Client: The target is a CZB domain-containing protein from Cytophagales: MDKIAKQDLIHAKAKHYVFKSKLRAYLEGSTEVSEAILADHNACVLGKWINEVGKVKYDRYTEIAELDTIHQRIHSTAREIIELKKKGEQKAIEAKMTTVNKIGGEIIEKIDELSDRLSEGTI

The starting binder is a nanobody, with both chains numbered sequentially: QVQLVETGGGLVQAGGSLRLSCAASGRTISKYAMAWFRQAPGTEREFVALITHDGNIEYADSVKGRFVISRDNDKNMAYLQMNSLKSEDTAIYYCGASSSFFDDLLRHPDSYQYWGQGTQVTVSS

The predicted pose of the binder on its target:
Amino acid sequence: MDKIAKQDLIHAKAKHYVFKSKLRAYLEGSTEVSEAILADHNACVLGKWINEVGKVKYDRYTEIAELDTIHQRIHSTAREIIELKKKGEQKAIEAKMTTVNKIGGEIIEKIDELSDRLSEGTI
Amino acid sequence: QVQLVETGGGLVQAGGSLRLSCAASGRTISKYAMAWFRQAPGTEREFVALITHDGNIEYADSVKGRFVISRDNDKNMAYLQMNSLKSEDTAIYYCGASSSFFDDLLRHPDSYQYWGQGTQVTVSS
């Protein structure tokens, strides 16, 4: 795997953890976190990476389309959490957070699968 | 992607000890949180112990001081040393692995992407 590809994947993971930090801050009452960044996968820094780097450089790998789909799911779940927070439904938020935790891990797994594909080389 | 296989279960007298092993294949466990859950007939999976990828450990109150979780990333193994076993420890023990996103949610079985098939532990009185 060349150094540029390794760097791209490190950046993708880092951008995924930005979502983690913003969601937690939003739930803790931060007014600095835009609901749009949580609710819209295209406004998220990982979403921008998928569209601007992933699909441009790595479109030949099915893992990019799969990552895009899983990433949309985490933002769909975040939209539900935002609505539950507005209603004060704390126990339902906790249940949805376990779903976010699982989907967040699936995103990490998909990035690692792409890393494995790139490490197998290309012809 | 990750396959987990538990071994080390069996029949033991109360007060005895067992050591459970969880062998992973497919990927190194170094980036995963590893956990043990257990399930008795007619119940849901109950959290027993977890160890995060960076070595933080948590136990259920019912096993604290009696059970020790550990990991060996070089051998791709996780372990559960079970001491001072009681009849209420009788269950199928499952090893789980999570690409943990939020570490404070790892006591929930829904946070885990991979599970083994389980190993039976039976504690006779």
């Amino acid at each position: 795997m060349d150094k540029i590809a390794k760097q791209d994947l490190i950046h993708a993971k880092a951008k995924h953890y930005v979502f983690k930090s913003k969601l937690r801050a939003y739930l803790e009452g931060s007014t600095e976190v835009s609901e749009a960044i949580l609710a819209d996968h295209n406004a998220c820094v990982l979403g921008k990476w998928i569209n601007e780097v992933g699909k441009v450089k790595y479109d030949r790998y099915t893992e990019i389309a799969e990552l895009d789909t899983i990433h949309q799911r985490i933002h769909s779940t975040a939209r539900e959490i935002i609505e539950l927070k507005k209603k004060g439904e704390q126990k339902a938020i906790e249940a949805k957070m376990t779903t976010v935790n699982k989907i967040g891990g699936e995103i990490i797994e998909k990035i690692d699968e792409l890393s494995d594909r790139l490490s197998e080389g290309t012809i | 992607q990750v396959q987990l296989v538990e071994t080390g279960g069996g029949l033991v007298q109360a007060g005895g000890s067992l050591r459970l092993s969880c062998a992973a294949s497919g990927r190194t466990i170094s980036k995963y949180a590893m956990a043990w859950f257990r399930q008795a007939p007619g119940t849901e999976r109950e959290f027993v112990a977890l160890i995060t990828h960076d070595g933080n450990i948590e136990y259920a109150d019912s096993v604290k001081g009696r059970f020790v979780i550990s990991r060996d990333n070089d051998k791709n193994m996780a372990y559960l040393q079970m001491n001072s076993l009681k009849s209420e420890d009788t269950a199928i023990y499952y090893c789980g692995a999570s690409s943990s996103f939020f570490d404070d949610l790892l006591r929930h079985p829904d946070s885990y992407q991979y599970w083994g098939q389980g190993t039976q532990v039976t504690v006779s009185s």

Consultant: Every structure and effect here is a computed prediction, with nothing measured in a lab.

Client: Summarise what the binder changes S99V/Q113R mean for binding.

Consultant: Greatly enhanced predicted binding, so this variant becomes the template. In the binder's CDR3 loop, Val99 gives up serine's hydrogen bond to target Glu109 but still rests against Gly105, Ile108 and Glu109. Binder Arg113 trades glutamine's hydrogen bond to the target's Lys102 backbone for salt bridges with Glu106 and Glu109. Nonpolar packing and charge pairing could both contribute.

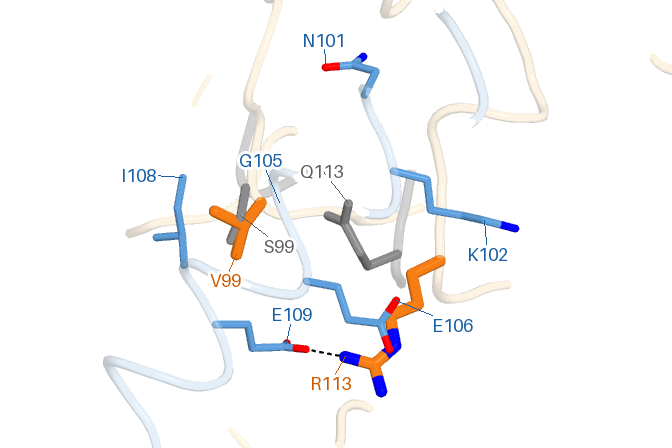
S99V/Q113R near target Gly105, Glu106, Ile108 and Glu109, with old side chains gray, new ones orange and target residues blue. Here and below, any dashes link polar atoms that lie close in one sampled model; the text follows the consensus of the predictions, so the two can differ.

Client: Does F102Y/S111G tend to improve or spoil binding?

Consultant: It is predicted to spoil it badly. In the template, binder Phe102 lies against target Lys20, Arg24, Met97 and Asn101, and binder Ser111 hydrogen-bonds to that asparagine. The variant cannot be placed reliably, and this pair alone cannot show which change is responsible.

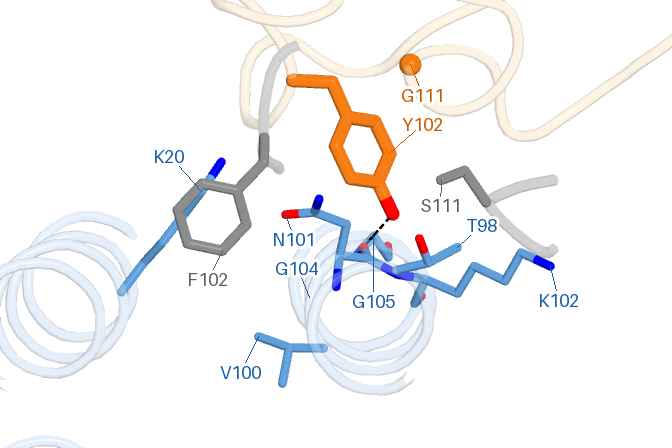
F102Y/S111G near target Lys20, Thr98 and Asn101.

Client: Categorise R27T/Y32M: affinity-enhancing, reducing or neutral.

Consultant: Strongly affinity-reducing, by prediction. In CDR1, binder Arg27 forms a salt bridge with target Asp116, and binder Tyr32 hydrogen-bonds to target Glu109. Threonine lacks the charge and methionine the hydroxyl, which may explain why no dependable arrangement emerges.

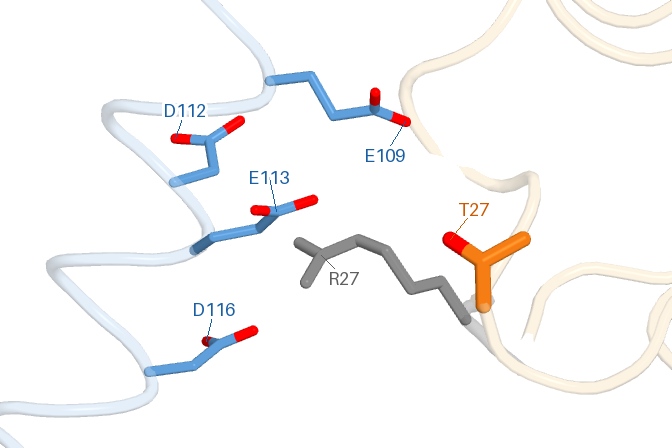
R27T overlaid on the template's pose, near target Asp112, Glu113 and Asp116.

Client: Does V99H/L105F improve recognition of the target?

Consultant: No, modelled recognition worsens sharply. Binder His99 keeps valine's neighbours but is larger and more polar. Binder Phe105 retains leucine's contact with target Met97 while exchanging Asn101 for Thr98, and binder Phe102 also stops packing against that asparagine. Extra bulk at either position may unsettle the loop.

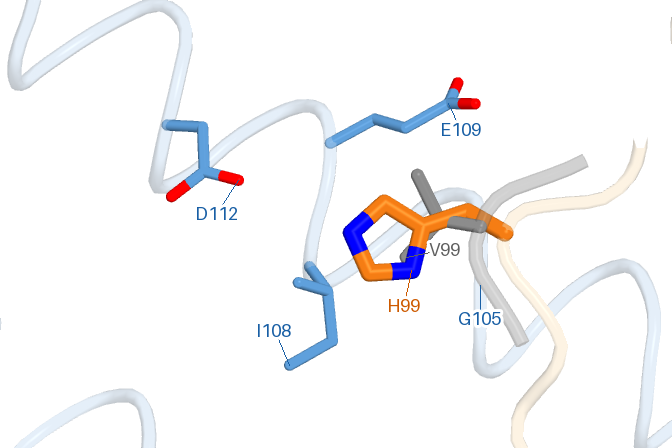
V99H beside target Gly105, Ile108 and Glu109.

Client: What is the binding consequence of F102Q/S111I?

Consultant: Much reduced predicted binding, with no trustworthy placement. The binder loses both the ring lying against target Lys20, Arg24 and Met97 and the serine that bonds to target Asn101. Either loss could matter.

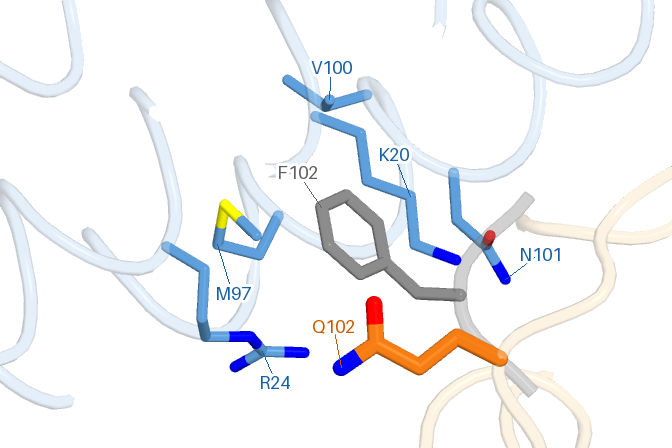
F102Q overlaid on the template's pose, near target Lys20, Arg24 and Met97.

Client: Would Y32R/L106F help or harm binding?

Consultant: It is expected to harm it severely, leaving the binder's position uncertain. Arginine might seem suited to target Glu109, but it replaces a tyrosine that both packs and hydrogen-bonds there. Binder Leu106 only grazes target Asn101, so contacts say little about that change.

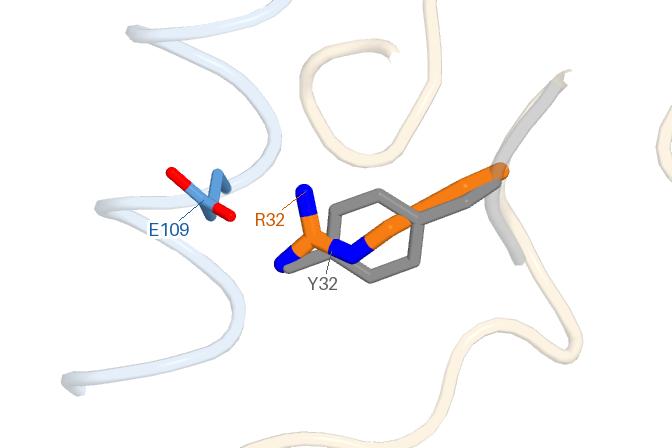
Y32R overlaid on the template's pose, beside target Glu109.

Client: How would you classify F101R for affinity?

Consultant: As strongly reducing computed affinity. Binder Phe101 nestles between target helices, touching His16, Tyr17, Phe19 and Lys20 on one and Asn101 and Gly104 on the other. The variant has no reliable fit, plausibly because a positive charge is unwelcome in that groove.

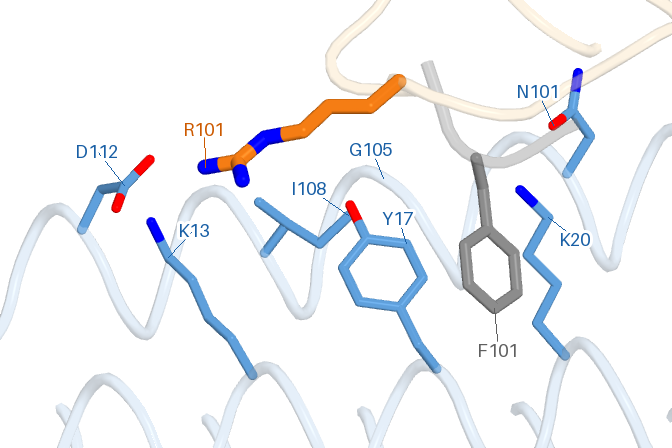
F101R overlaid on the template's pose, near target Tyr17, Lys20 and Asn101.

Client: Is the target better recognised with S100K/D104G?

Consultant: No, predicted recognition is far worse, and the docking is unresolved. Glycine removes binder Asp104's salt bridge to target Arg24, while lysine adds length and charge where binder Ser100 merely brushes target Ile108. Their effects cannot be separated.

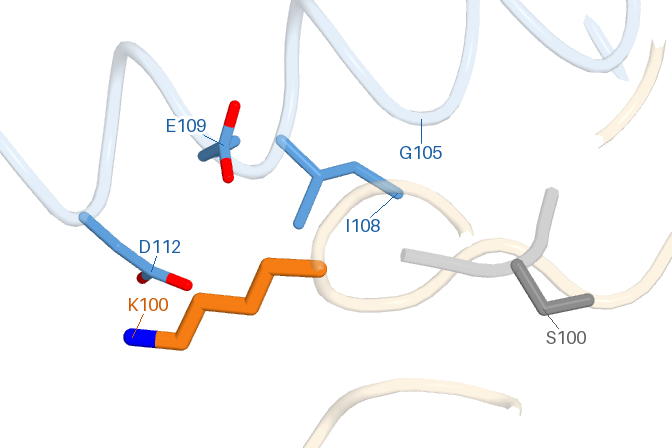
S100K overlaid on the template's pose, near target Ile108, Glu109 and Asp112.

Client: Sum up the effect of F102Y alone.

Consultant: Enhanced predicted binding, and it joins the template. Binder Tyr102 keeps phenylalanine's contacts and adds a hydrogen bond to the backbone of target Lys20, while binder Phe101 gains contact with target Val100. Since F102Y/S111G fares so poorly on the same template, S111G looks like the damaging change there, perhaps through a lost hydrogen bond or a looser loop.

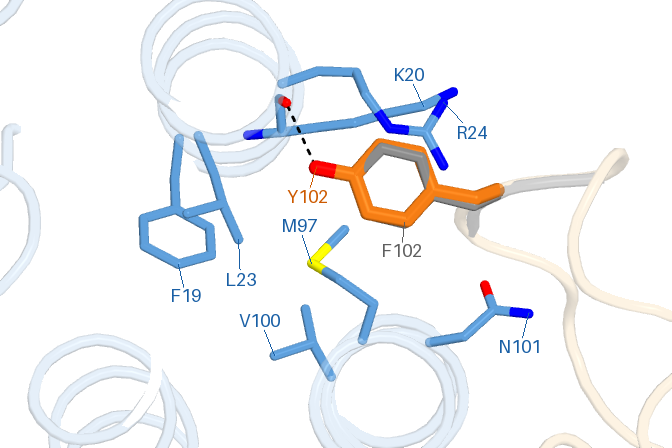
F102Y among target Lys20, Arg24, Met97 and Asn101.

Client: Does F101M tend to strengthen or weaken binding?

Consultant: It weakens modelled binding greatly. Methionine is nonpolar, yet holds no lasting contact where the ring spans both target helices. Binder Val99 also loses contact with target Glu109, and binder Arg113 its salt bridge with target Glu106. Shape seems to matter as well as greasiness.

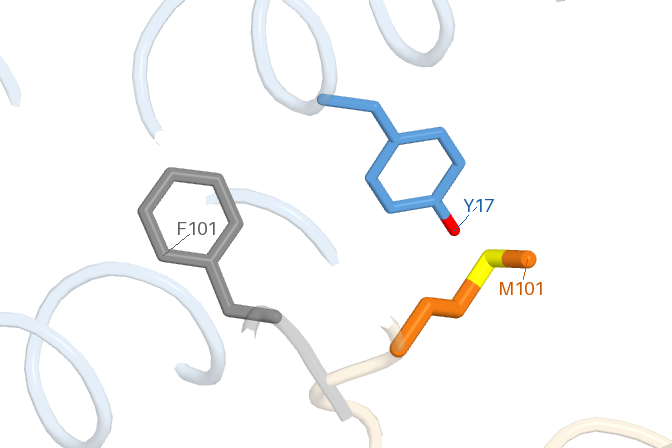
F101M near target Tyr17, with the old binder overlaid on the new pose.

Client: Is F101N affinity-enhancing, reducing or neutral?

Consultant: Heavily affinity-reducing in the prediction, with no convincing complex. A small polar amide probably cannot replace the ring's broad packing. Charged, nonpolar and polar replacements all fare badly, suggesting a need for the flat aromatic surface.

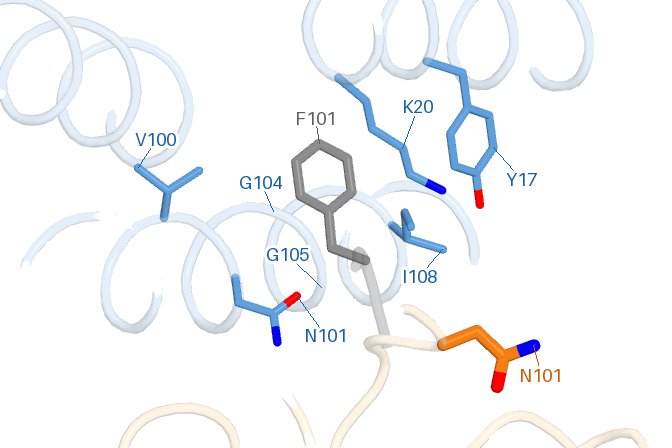
F101N overlaid on the template's pose, near target Tyr17, Lys20 and Gly104.

Client: Does S100V confer better recognition?

Consultant: No, computed recognition falls steeply, and no clear binding mode appears. Binder Ser100 hardly reaches target Ile108, so its contacts do not explain this. A branched side chain might distort the loop beside binder Phe101.

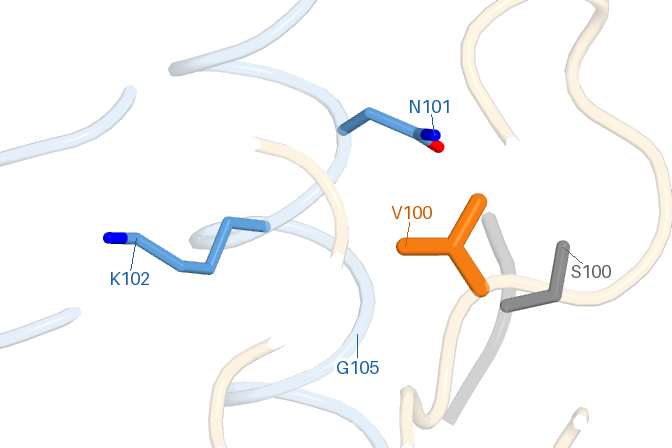
S100V overlaid on the template's pose, near target Asn101, Lys102 and Gly105.

Client: What does D110N/R113K do to binding?

Consultant: It enhances predicted binding, and both changes enter the template. Binder Asn110, like the aspartate, only skims target Thr98 and Lys102. Binder Lys113 still lies against target Lys102 and Glu106, keeping the salt bridge to Glu109 but not to Glu106. Binder Phe101 loses contact with target Phe19 and its backbone hydrogen bond to target Asn101. These contacts do not account for the gain, and neither change can take sole credit.

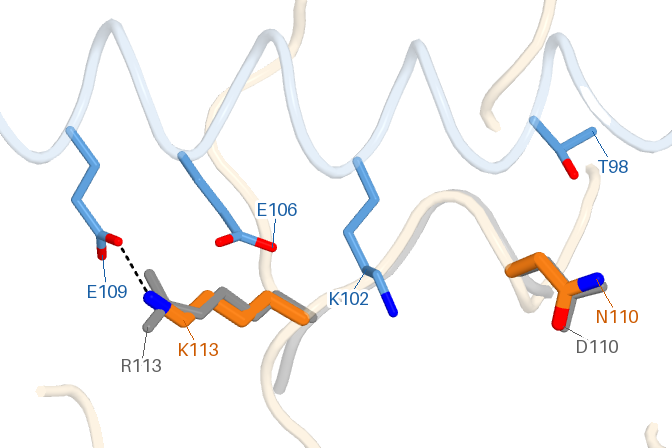
D110N/R113K near target Thr98, Lys102, Glu106 and Glu109.

Client: Is Y112H likely to improve or spoil binding?

Consultant: Seemingly neither: predicted binding is about the same, so the template keeps Tyr112. Either ring makes only glancing contact with target Lys102. Binder Phe101 loses contact with target Val100, at no evident cost.

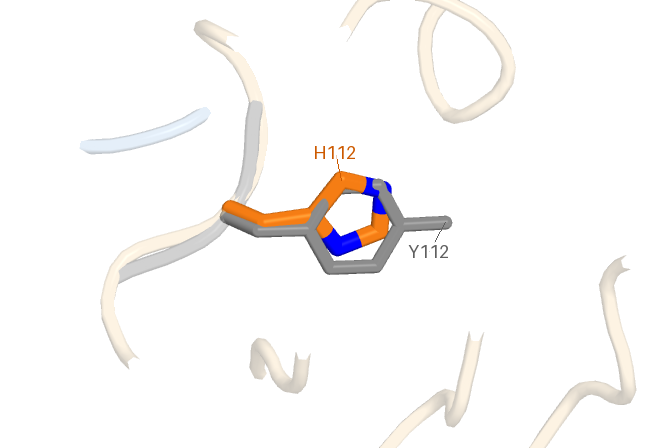
Y112H, with no target residue near enough to be drawn.

Client: Categorise R27H/K113W by its effect on affinity.

Consultant: Predicted to be strongly affinity-reducing. Binder His27 loses arginine's contact with target Glu113 and its salt bridge to Asp116. Binder Trp113 spreads over target Lys102, Gly105, Glu106 and Glu109 and hydrogen-bonds to the Lys102 backbone, but cannot form lysine's salt bridge. Packing elsewhere on target Asn101 and Glu109 also thins. The lost charge pairs may outweigh the added surface.

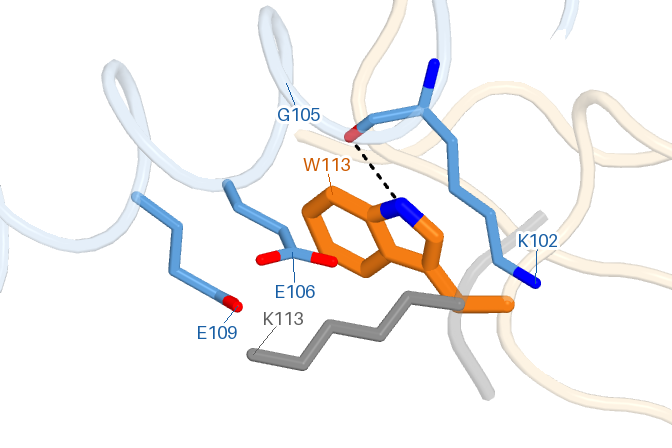
K113W beside target Lys102, Gly105, Glu106 and Glu109.

Client: Which design comes out best overall?

Consultant: The one carrying S99V/F102Y/D110N/Q113K, which has a confidently modelled interface and is predicted to bind far better than the start: QVQLVETGGGLVQAGGSLRLSCAASGRTISKYAMAWFRQAPGTEREFVALITHDGNIEYADSVKGRFVISRDNDKNMAYLQMNSLKSEDTAIYYCGASVSFYDDLLRHPNSYKYWGQGTQVTVSS

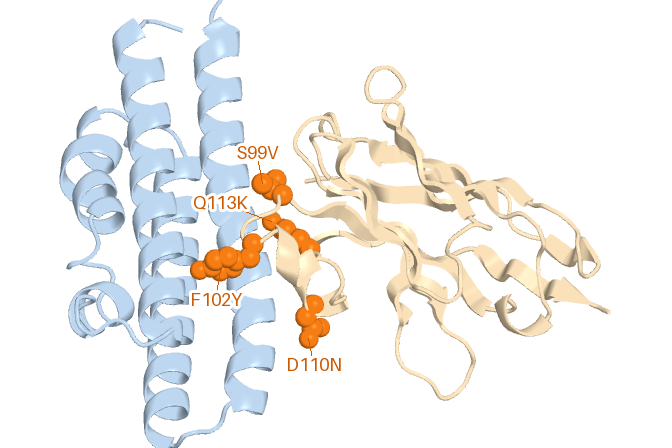
The whole final complex, with the target pale blue, the binder pale orange and the side chains changed by S99V/F102Y/D110N/Q113K as orange spheres.

Client: What does this target want from a binder?

Consultant: The predictions favor CDR3 aromatics lying across its helices: binder Phe101 against target His16, Tyr17, Lys20 and Gly104, and binder Tyr102 combining packing with a hydrogen bond to the target's Lys20 backbone. Around them, they favor compact Val99, small Ser100, Leu105 against target Met97, and Ser111 bonded to target Asn101.

They also favor complementary charges: binder Lys113 with target Glu109, binder Arg27 with target Asp116, and binder Asp104 with target Arg24, alongside binder Tyr32's hydrogen bond to that glutamate. Apart from positions 100 to 102, these preferences rest on paired changes and are less certain.

They argue against replacing the binder's central rings with nonaromatic side chains, enlarging Ser100, removing Ser111 or trading its charged anchors for neutral ones.